The target is a PIN domain nuclease from the Patescibacteria group.

Target sequence: MVKSKRYLLDTHIFIWWLSDDPRLSTSYRKILTQGENTVYLSIASIWEMYLKQESGKLKFPKELEKIIGKTGFVLLPISFTHLSRLSQLPKLHKDPFDRILIAQAQVEKLVFITDDKKIRQYL

Starting binder sequence, the first parent sequence: MTEEERRERLERFFRELRDFLRRNFTPEQIDAFLFVMQMIVDELENDPEDPEDIRLARVIRRQIEIIQ

The predicted pose of the binder on its target:
Amino acid sequence: MVKSKRYLLDTHIFIWWLSDDPRLSTSYRKILTQGENTVYLSIASIWEMYLKQESGKLKFPKELEKIIGKTGFVLLPISFTHLSRLSQLPKLHKDPFDRILIAQAQVEKLVFITDDKKIRQYL
Amino acid sequence: MTEEERRERLERFFRELRDFLRRNFTPEQIDAFLFVMQMIVDELENDPEDPEDIRLARVIRRQIEIIQ
């Protein structure tokens, strides 16, 4: 009965993965390295990282695209179906990047990997 | 850093994002992404919660211009 699962990364989880940050839990590390799982990385997370790099708040590797390719993570585009769901989400004073990711997780039926307990309660 | 140097660095980062998008996504997918960016700009400009919202909106607006 154990089946591979489909996951969506929170941006901060991906950043912690890249930097081998001890804040990333051992259980999440196992999920991200288990070959049976499909792990998605949203275009919204890539966008957020470029915004943080522009402001000087984040330094990430110059060859980010090649690194993503080595992880086996699947890039997730934004669709107009995701946009429709985003417009229907309640405005609960959430980070706009989190709202985009929540909408995508709901539409694509992905398990959202996040360390934010408030976000997990709404999924 | 001069104002001109800062603008050139910003534009370089945005061109890198544009190139990443074009290599990994279809034009339709990029259009949907641009629409999300514009929706966020509109929200920040029309209903700001603090002054940083206006600054973020300006940055995103420049990204849209570069990516298009």

Every structure and every binding effect described here was computed; none was measured.

## Trial 1: F13→L, I40→V, I60→T

Three hydrophobic residues of the binder were changed together. F13, on helix 1, lay against the target's Q53 and E54. I40, on helix 2, touched W47, P96 and I100, and I60, on helix 3, touched W47.

The triple change ranked better in silico than the starting sequence, so all three were carried into the parent sequence. L13 kept Q53 and E54 and added the target's Y50. V40 gave up I100 but held W47 and P96, and T60 still met W47. Binder R55 also formed a salt bridge with the target's E54. One plausible reading is that smaller side chains were enough at these places, though the trial can't say which change brought the gain.

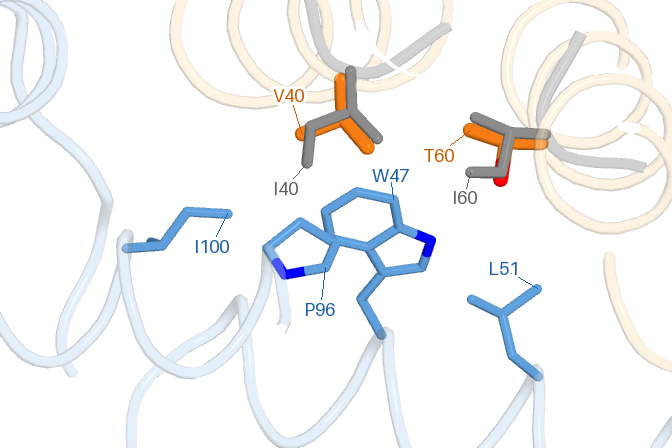
Close-up of I40→V and I60→T near the target's W47, L51, P96 and I100, with old side chains in gray, new ones in orange and target residues in blue. Only one of the repeated predictions is pictured each time, with dashes for its possible hydrogen bonds; a bond that most other predictions lack is treated as absent in the text.

## Trial 2: L13→V, R23→K, F33→Y

L13 touched the target's Y50, Q53 and E54. R23, further along helix 1, made a salt bridge with the target's E65. F33, on helix 2, sat against I43, W47 and I78, a largely greasy patch.

This combination underperformed the parent sequence in silico and was dropped. V13 had only marginal contact with its three former neighbors. K23 kept the salt bridge to E65, and Y33 kept all its old contacts while adding A44. Elsewhere, V40 and T60 lost W47, and the salt bridge between binder E43 and target R99 disappeared. The shorter reach of valine may have contributed, as may the polar hydroxyl that tyrosine brought to a hydrophobic patch, but the three changes were not separated.

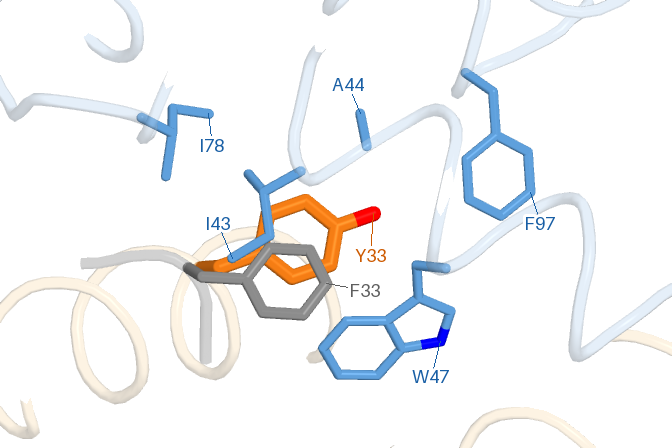
Close-up of F33→Y with the target's I43, A44, W47, I78 and F97.

## Trial 3: F20→L, E49→K

F20, on helix 1, filled a hydrophobic area formed by the target's I46, I68 and L75, and also touched E65. E49, in the loop after helix 2, lay against H93.

The pair was predicted to be tolerated, with no clear difference from the parent sequence, which stayed in place. L20 retained only E65 among the old contacts, while K49 came loosely near the target's K94. F25 of the binder picked up L76. Losing so many contacts at position 20 would be expected to cost something, yet the ranking hardly moved, and the contacts don't explain why.

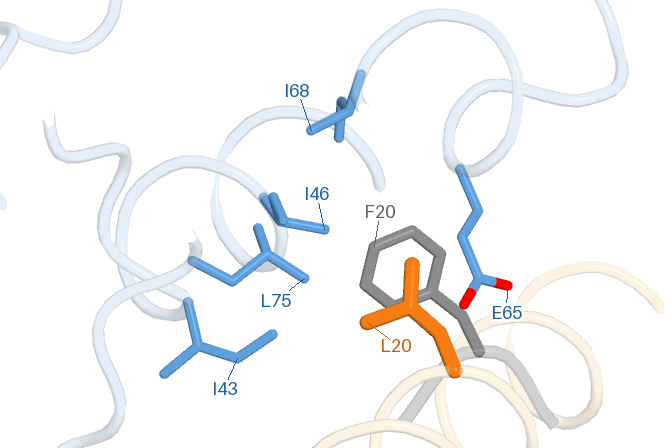
Close-up of F20→L with the target's I43, I46, E65, I68 and L75.

## Trial 4: V36→A

V36, on the face of helix 2 turned toward the target, touched I78, L83 and I100. Alanine keeps the position nonpolar but removes much of the side chain. This was the only change.

The prediction was neutral: the variant ranked level with the parent sequence and was not adopted. A36 still reached I78 and L83 but lost I100. F20 gained a contact with I43, while T60 lost W47. Position 36 seems to need a small nonpolar residue more than it needs valine's full bulk.

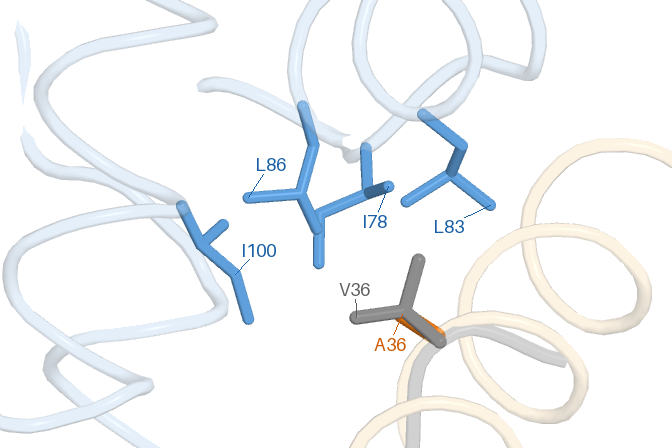
Close-up of V36→A with the target's I78, L83, L86 and I100.

## Trial 5: Q29→I

Q29 sits near the start of helix 2, where it rested on the target's P77. Isoleucine, tested alone, replaced a polar side chain with a hydrophobic one.

The change was predicted to be damaging, and Q29 was retained. I29 still touched P77, and binder R9 gained a hydrogen bond to the backbone of the target's Q53. The salt bridge between binder E43 and target R99 was lost. Since the local contact survived, it can't account for the poorer ranking. A possible reason is that this site favors a polar side chain, but the contacts alone don't settle it.

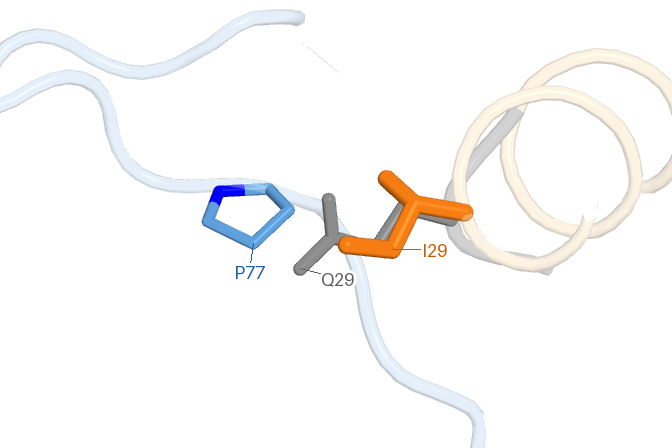
Close-up of Q29→I beside the target's P77.

## Trial 6: F14→Y

F14, on helix 1, lay against the target's E54. The single change to tyrosine kept the aromatic ring and added a hydroxyl group.

The variant ranked about the same as the parent sequence, which was left as it was. Y14 made only slight contact with E54. Elsewhere, binder E43 formed a salt bridge with the target's K91, and V59 met L51. F14 had just one contact to begin with, next to a charged residue, so a somewhat more polar ring there would be expected to matter little.

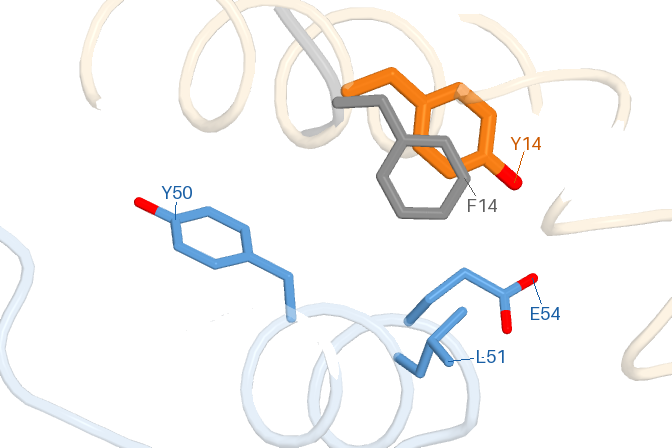
Close-up of F14→Y with the target's Y50, L51 and E54.

## Trial 7: L13→M, F14→Y, E49→S

This trial joined the tyrosine at position 14 to two further changes. L13 touched the target's Y50, Q53 and E54; F14 touched E54; and E49 lay against H93.

Together they gave neither a predicted gain nor a predicted loss, and none was kept. M13 held Q53 and E54 but left Y50. Y14 kept E54, and S49 was only loosely near K94. Binder E43 and E52 formed salt bridges with the target's K91 and K57, and V59 reached L51. Methionine is also flexible and hydrophobic, which may be why it could stand in for leucine in this combination.

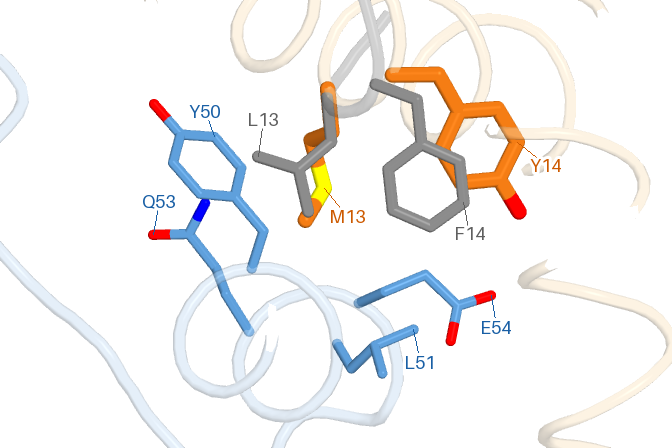
Close-up of L13→M and F14→Y with the target's Y50, L51, Q53 and E54.

## Trial 8: F20→Y, L56→F

F20 again touched the target's I46, E65, I68 and L75. L56, on helix 3, sat against L51. Both changes put an aromatic residue at a contact position, and tyrosine also added a polar group.

The double change was expected to make a weaker binder and was set aside. Y20 kept I46, E65 and I68 but lost L75. F56 held L51 and gained F97. That extra contact did not rescue the ranking. A hydroxyl placed among the hydrophobic neighbors of position 20 is a likely cost, although the larger ring at position 56 could also have contributed.

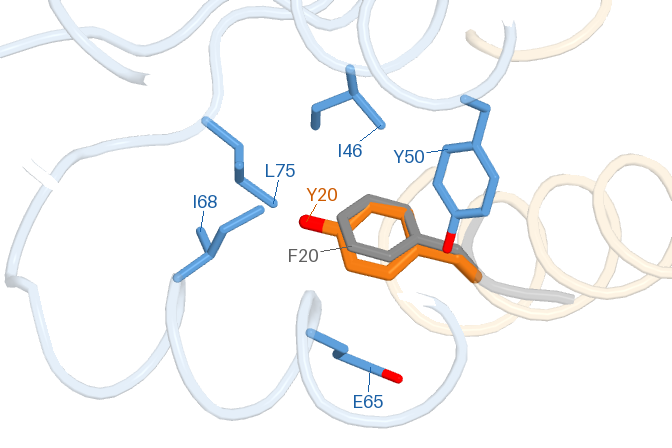
Close-up of F20→Y with the target's I46, Y50, E65, I68 and L75.

## Trial 9: F20→Y, A32→V, M37→W

Here the tyrosine at position 20 came with two larger residues on helix 2. In the parent sequence, A32 touched the target's F80 and M37 touched W47, while F20 had its usual four neighbors.

Despite a broader set of contacts, the trio ranked worse in silico, and the parent sequence was kept. Y20 gained Y50 but lost L75. V32 added I78 and S79, and W37 reached P96, F97 and I100 as well as W47. In turn, V36 lost I100, V40 lost W47, and the salt bridge from E43 to R99 vanished. The added bulk may have displaced neighboring contacts, but the trial does not isolate the cause.

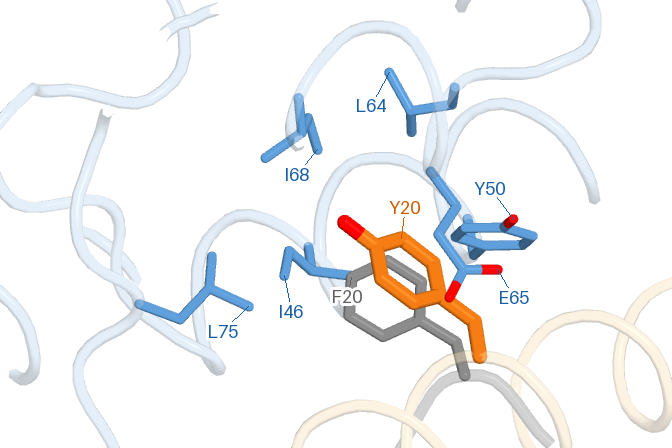
Close-up of F20→Y with the target's I46, Y50, L64, E65, I68 and L75.

## Trial 10: E16→F, L21→F, L56→R

E16, on helix 1, was only marginally in contact with the target's Y50. L21, on the same helix, touched I43, and L56 touched L51. The changes placed two large aromatic residues on helix 1 and a positive charge on helix 3.

The set was predicted to be disadvantageous and went no further. F16 made no better contact with Y50. F21 did gain I46 and W47, but R56 lost L51 and only brushed F97. V40 again lost W47, and E43 lost its salt bridge with R99. Putting a charge where leucine had met a hydrophobic residue is one likely penalty, though not one shown separately.

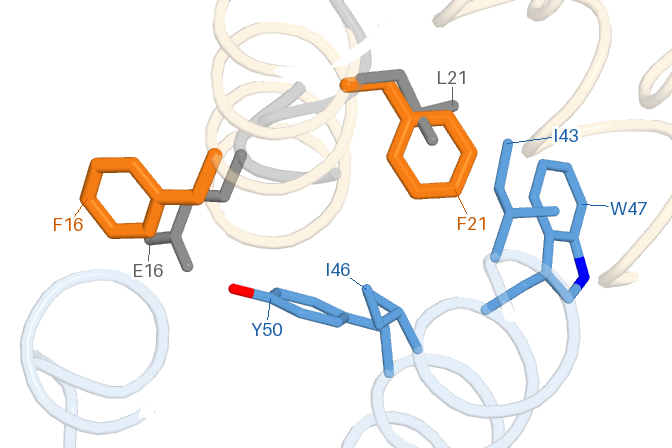
Close-up of L21→F and E16→F with the target's I43, I46, W47 and Y50.

## Trial 11: L17→F, F33→L

L17, in the middle of helix 1, touched the target's Y50. F33, on helix 2, touched I43, W47 and I78. The pair made one side chain larger and the other smaller.

This version outperformed the parent sequence in silico, and both changes were carried forward. F17 extended its contacts to I46 and W47 while keeping Y50. L33 stayed on I43 and W47 but released I78. F14 and V59 each gained L51, whereas the E43 to R99 salt bridge and T60's contact with W47 were lost. The wider contact of an aromatic ring at position 17 is a reasonable explanation, but the share owed to L33 is unknown.

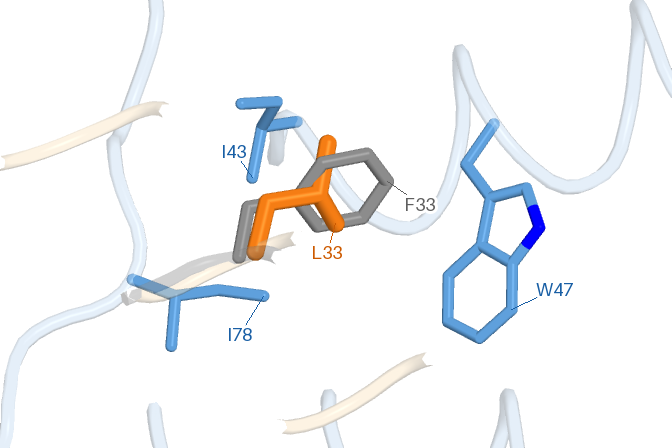
Close-up of F33→L with the target's I43, W47 and I78.

## Trial 12: R9→H, L13→K, R23→N

All three positions are on helix 1. R9 was only loosely near the target's Q53, L13 rested on Q53 and E54, and R23 made a salt bridge with E65.

The combination was predicted to be neutral, so the parent sequence did not change. H9 had no steady contact, K13 kept Q53 but not E54, and N23 was left with only slight contact to E65. The loss of a salt bridge without a clear penalty suggests that this charge pair is not indispensable. It remains possible that one change offset another.

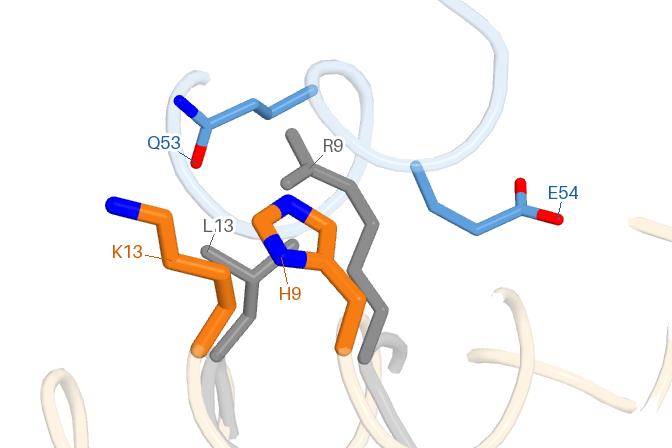
Close-up of L13→K and R9→H with the target's Q53 and E54.

## Trial 13: L21→V, M37→G, E49→D

L21 touched the target's I43, and M37 touched W47. In this parent sequence, E49 contacted K94 and formed a salt bridge with it. Each replacement was smaller than the residue it replaced.

The outcome was essentially unchanged, and the parent sequence stood. V21 kept I43, G37 had little contact with W47, and D49 preserved the salt bridge with K94. F17 and F20 both gained I43, and A32 gained I78, while L13 lost E54, F20 lost I68 and V40 lost W47. Aspartate carries the same negative charge as glutamate, which fits the surviving salt bridge.

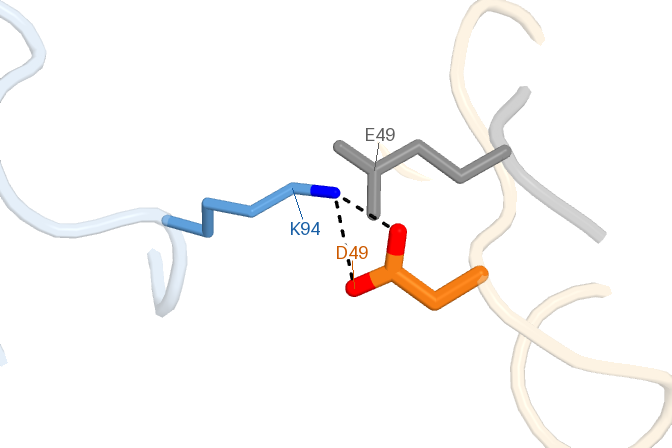
Close-up of E49→D beside the target's K94.

## Trial 14: D19→G, F35→V, D47→F

Only one of these residues had a steady contact: F35, on helix 2, which touched the target's L83. D19, on helix 1, and D47, in the loop after helix 2, had none.

The triple change was predicted to be tolerated, without a clear gain, and was not carried forward. V35 made only faint contact with L83, and neither G19 nor F47 found a steady partner. V36 gained I78. The weakened contact at position 35 seems to have mattered little in this combination, perhaps because it involved a single target residue.

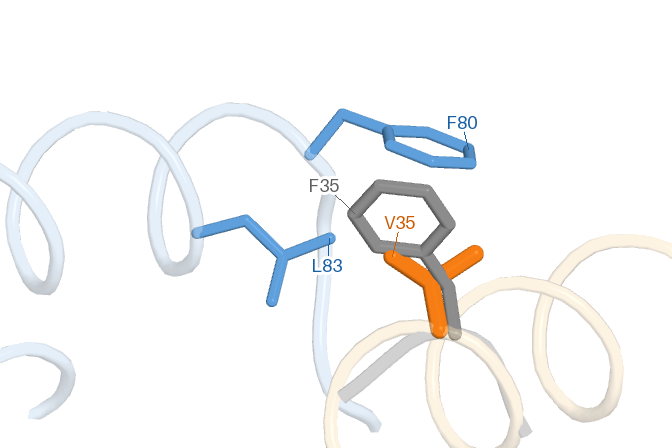
Close-up of F35→V with the target's F80 and L83.

## Trial 15: E16→D, E43→M, L56→M

E16 was at the edge of contact with the target's Y50. E43, on helix 2, made a salt bridge with K91, and L56, on helix 3, lay against L51.

The ranking was about level with that of the parent sequence, which was retained. D16 remained marginal to Y50. M43 exchanged the salt bridge for contact with P96, and M56 kept L51. L13 gained Y50, T60 gained W47 and Q63 gained L51, while F14 lost L51. At position 56, methionine preserved the hydrophobic character of leucine, a likely reason it was accommodated.

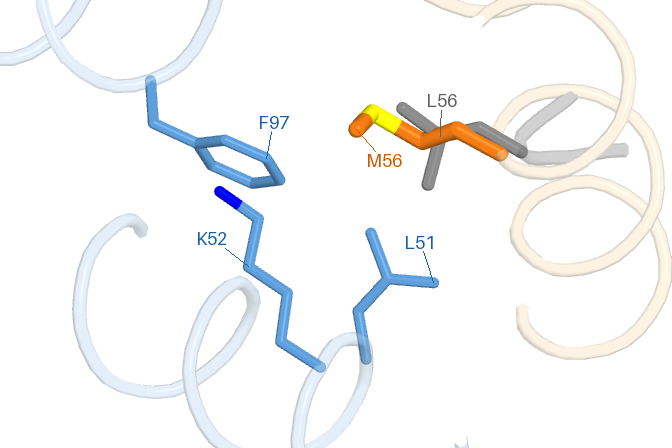
Close-up of L56→M with the target's L51, K52 and F97.

## Trial 16: R23→K, F25→K

R23 made its salt bridge with the target's E65. F25, in the loop between helices 1 and 2, touched I43, L75 and P77. Both positions became lysine.

The pair was predicted to be damaging and was rejected. K23 still paired with E65, but K25 kept only P77, losing I43 and L75. N24 also lost L75, and L33 lost I43. Replacing an aromatic residue with a charged one beside hydrophobic target residues is the likelier cause, since the charge pairing at position 23 survived. The pair was not split, however.

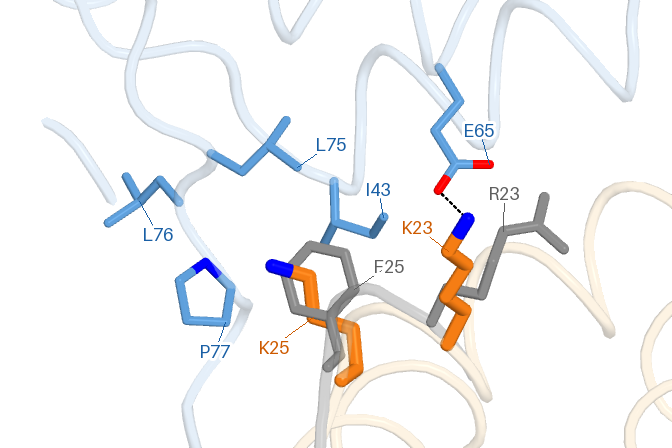
Close-up of F25→K and R23→K with the target's I43, E65, L75, L76 and P77.

## Trial 17: L44→W

L44, near the end of helix 2, had no steady contact with the target. Tryptophan, tested alone, offered a much larger aromatic side chain.

W44 was predicted to be advantageous, ranking better than the parent sequence, and it was kept. It contacted the target's L51, P96 and F97. L13 gained Y50, V36 gained I78 and T60 gained W47, while F14 lost L51. The likely reason is that a large aromatic surface now covers hydrophobic target residues that leucine did not reach.

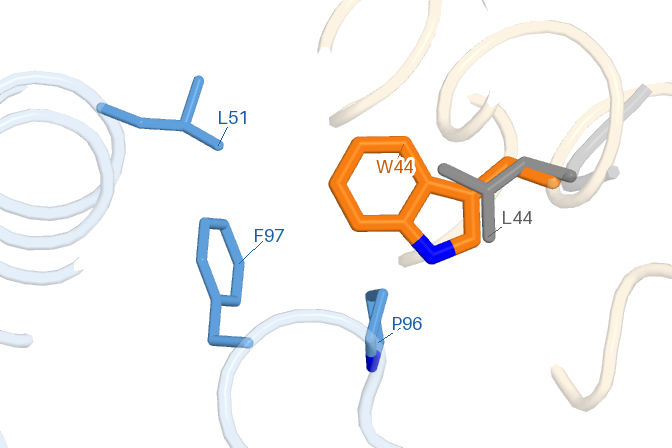
Close-up of L44→W with the target's L51, P96 and F97.

## The best design

The sequence from the last trial was the overall best, and ranked far better in silico than the start. It carries F13→L, L17→F, F33→L, I40→V, L44→W and I60→T.

Final binder sequence: MTEEERRERLERLFREFRDFLRRNFTPEQIDALLFVMQMVVDEWENDPEDPEDIRLARVTRRQIEIIQ

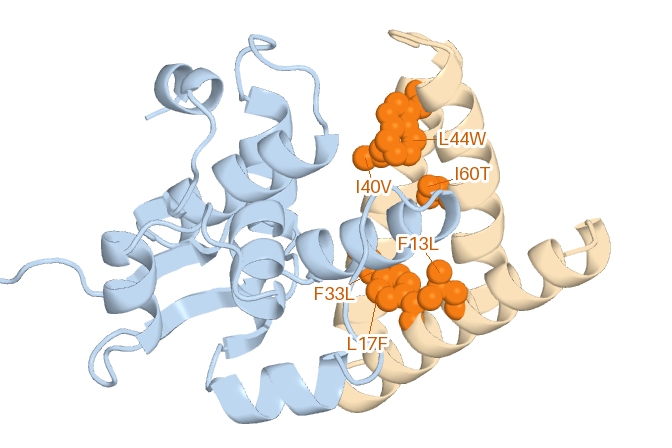
The whole predicted complex, with the target in pale blue, the binder in pale orange and the side chains that differ from the start as orange spheres.

## What this target wants from a binder

The predictions favor a mostly hydrophobic surface on helices 1 and 2, set against the target's I43, I46, W47 and Y50 and the nearby I68, L75, I78, L83, P96 and F97. The clearest single lesson is position 44, where tryptophan turned an unused site into a contact with L51, P96 and F97. Phenylalanine at position 17 also looks favorable, though it was tested only with F33→L.

Position 20 is best kept hydrophobic and free of a hydroxyl: both combinations with tyrosine ranked worse, while one with leucine was neutral. Phenylalanine at position 25 looks worth keeping, and lysine there is a risk. Position 33 appears to suit leucine, while position 36 accepts either valine or alanine. Q29 should stay, because isoleucine alone was predicted to be harmful even though it kept its contact.

More contacts did not always mean a better prediction. Larger residues at positions 21, 32 and 37 appeared only in combinations that ranked worse, so extra bulk there calls for caution. At position 56, leucine or methionine looks safer than arginine or phenylalanine, again with the doubt that comes from combined changes.

Charge has a supporting role. R23 can pair with the target's E65, and acidic residues at positions 47, 49 and 52 can pair with its K94 or K57. Yet changes at 23, 47 and 49 were tolerated in some combinations, so these pairs look helpful rather than essential. The predictions favor securing the hydrophobic contacts first, then placing charges around them.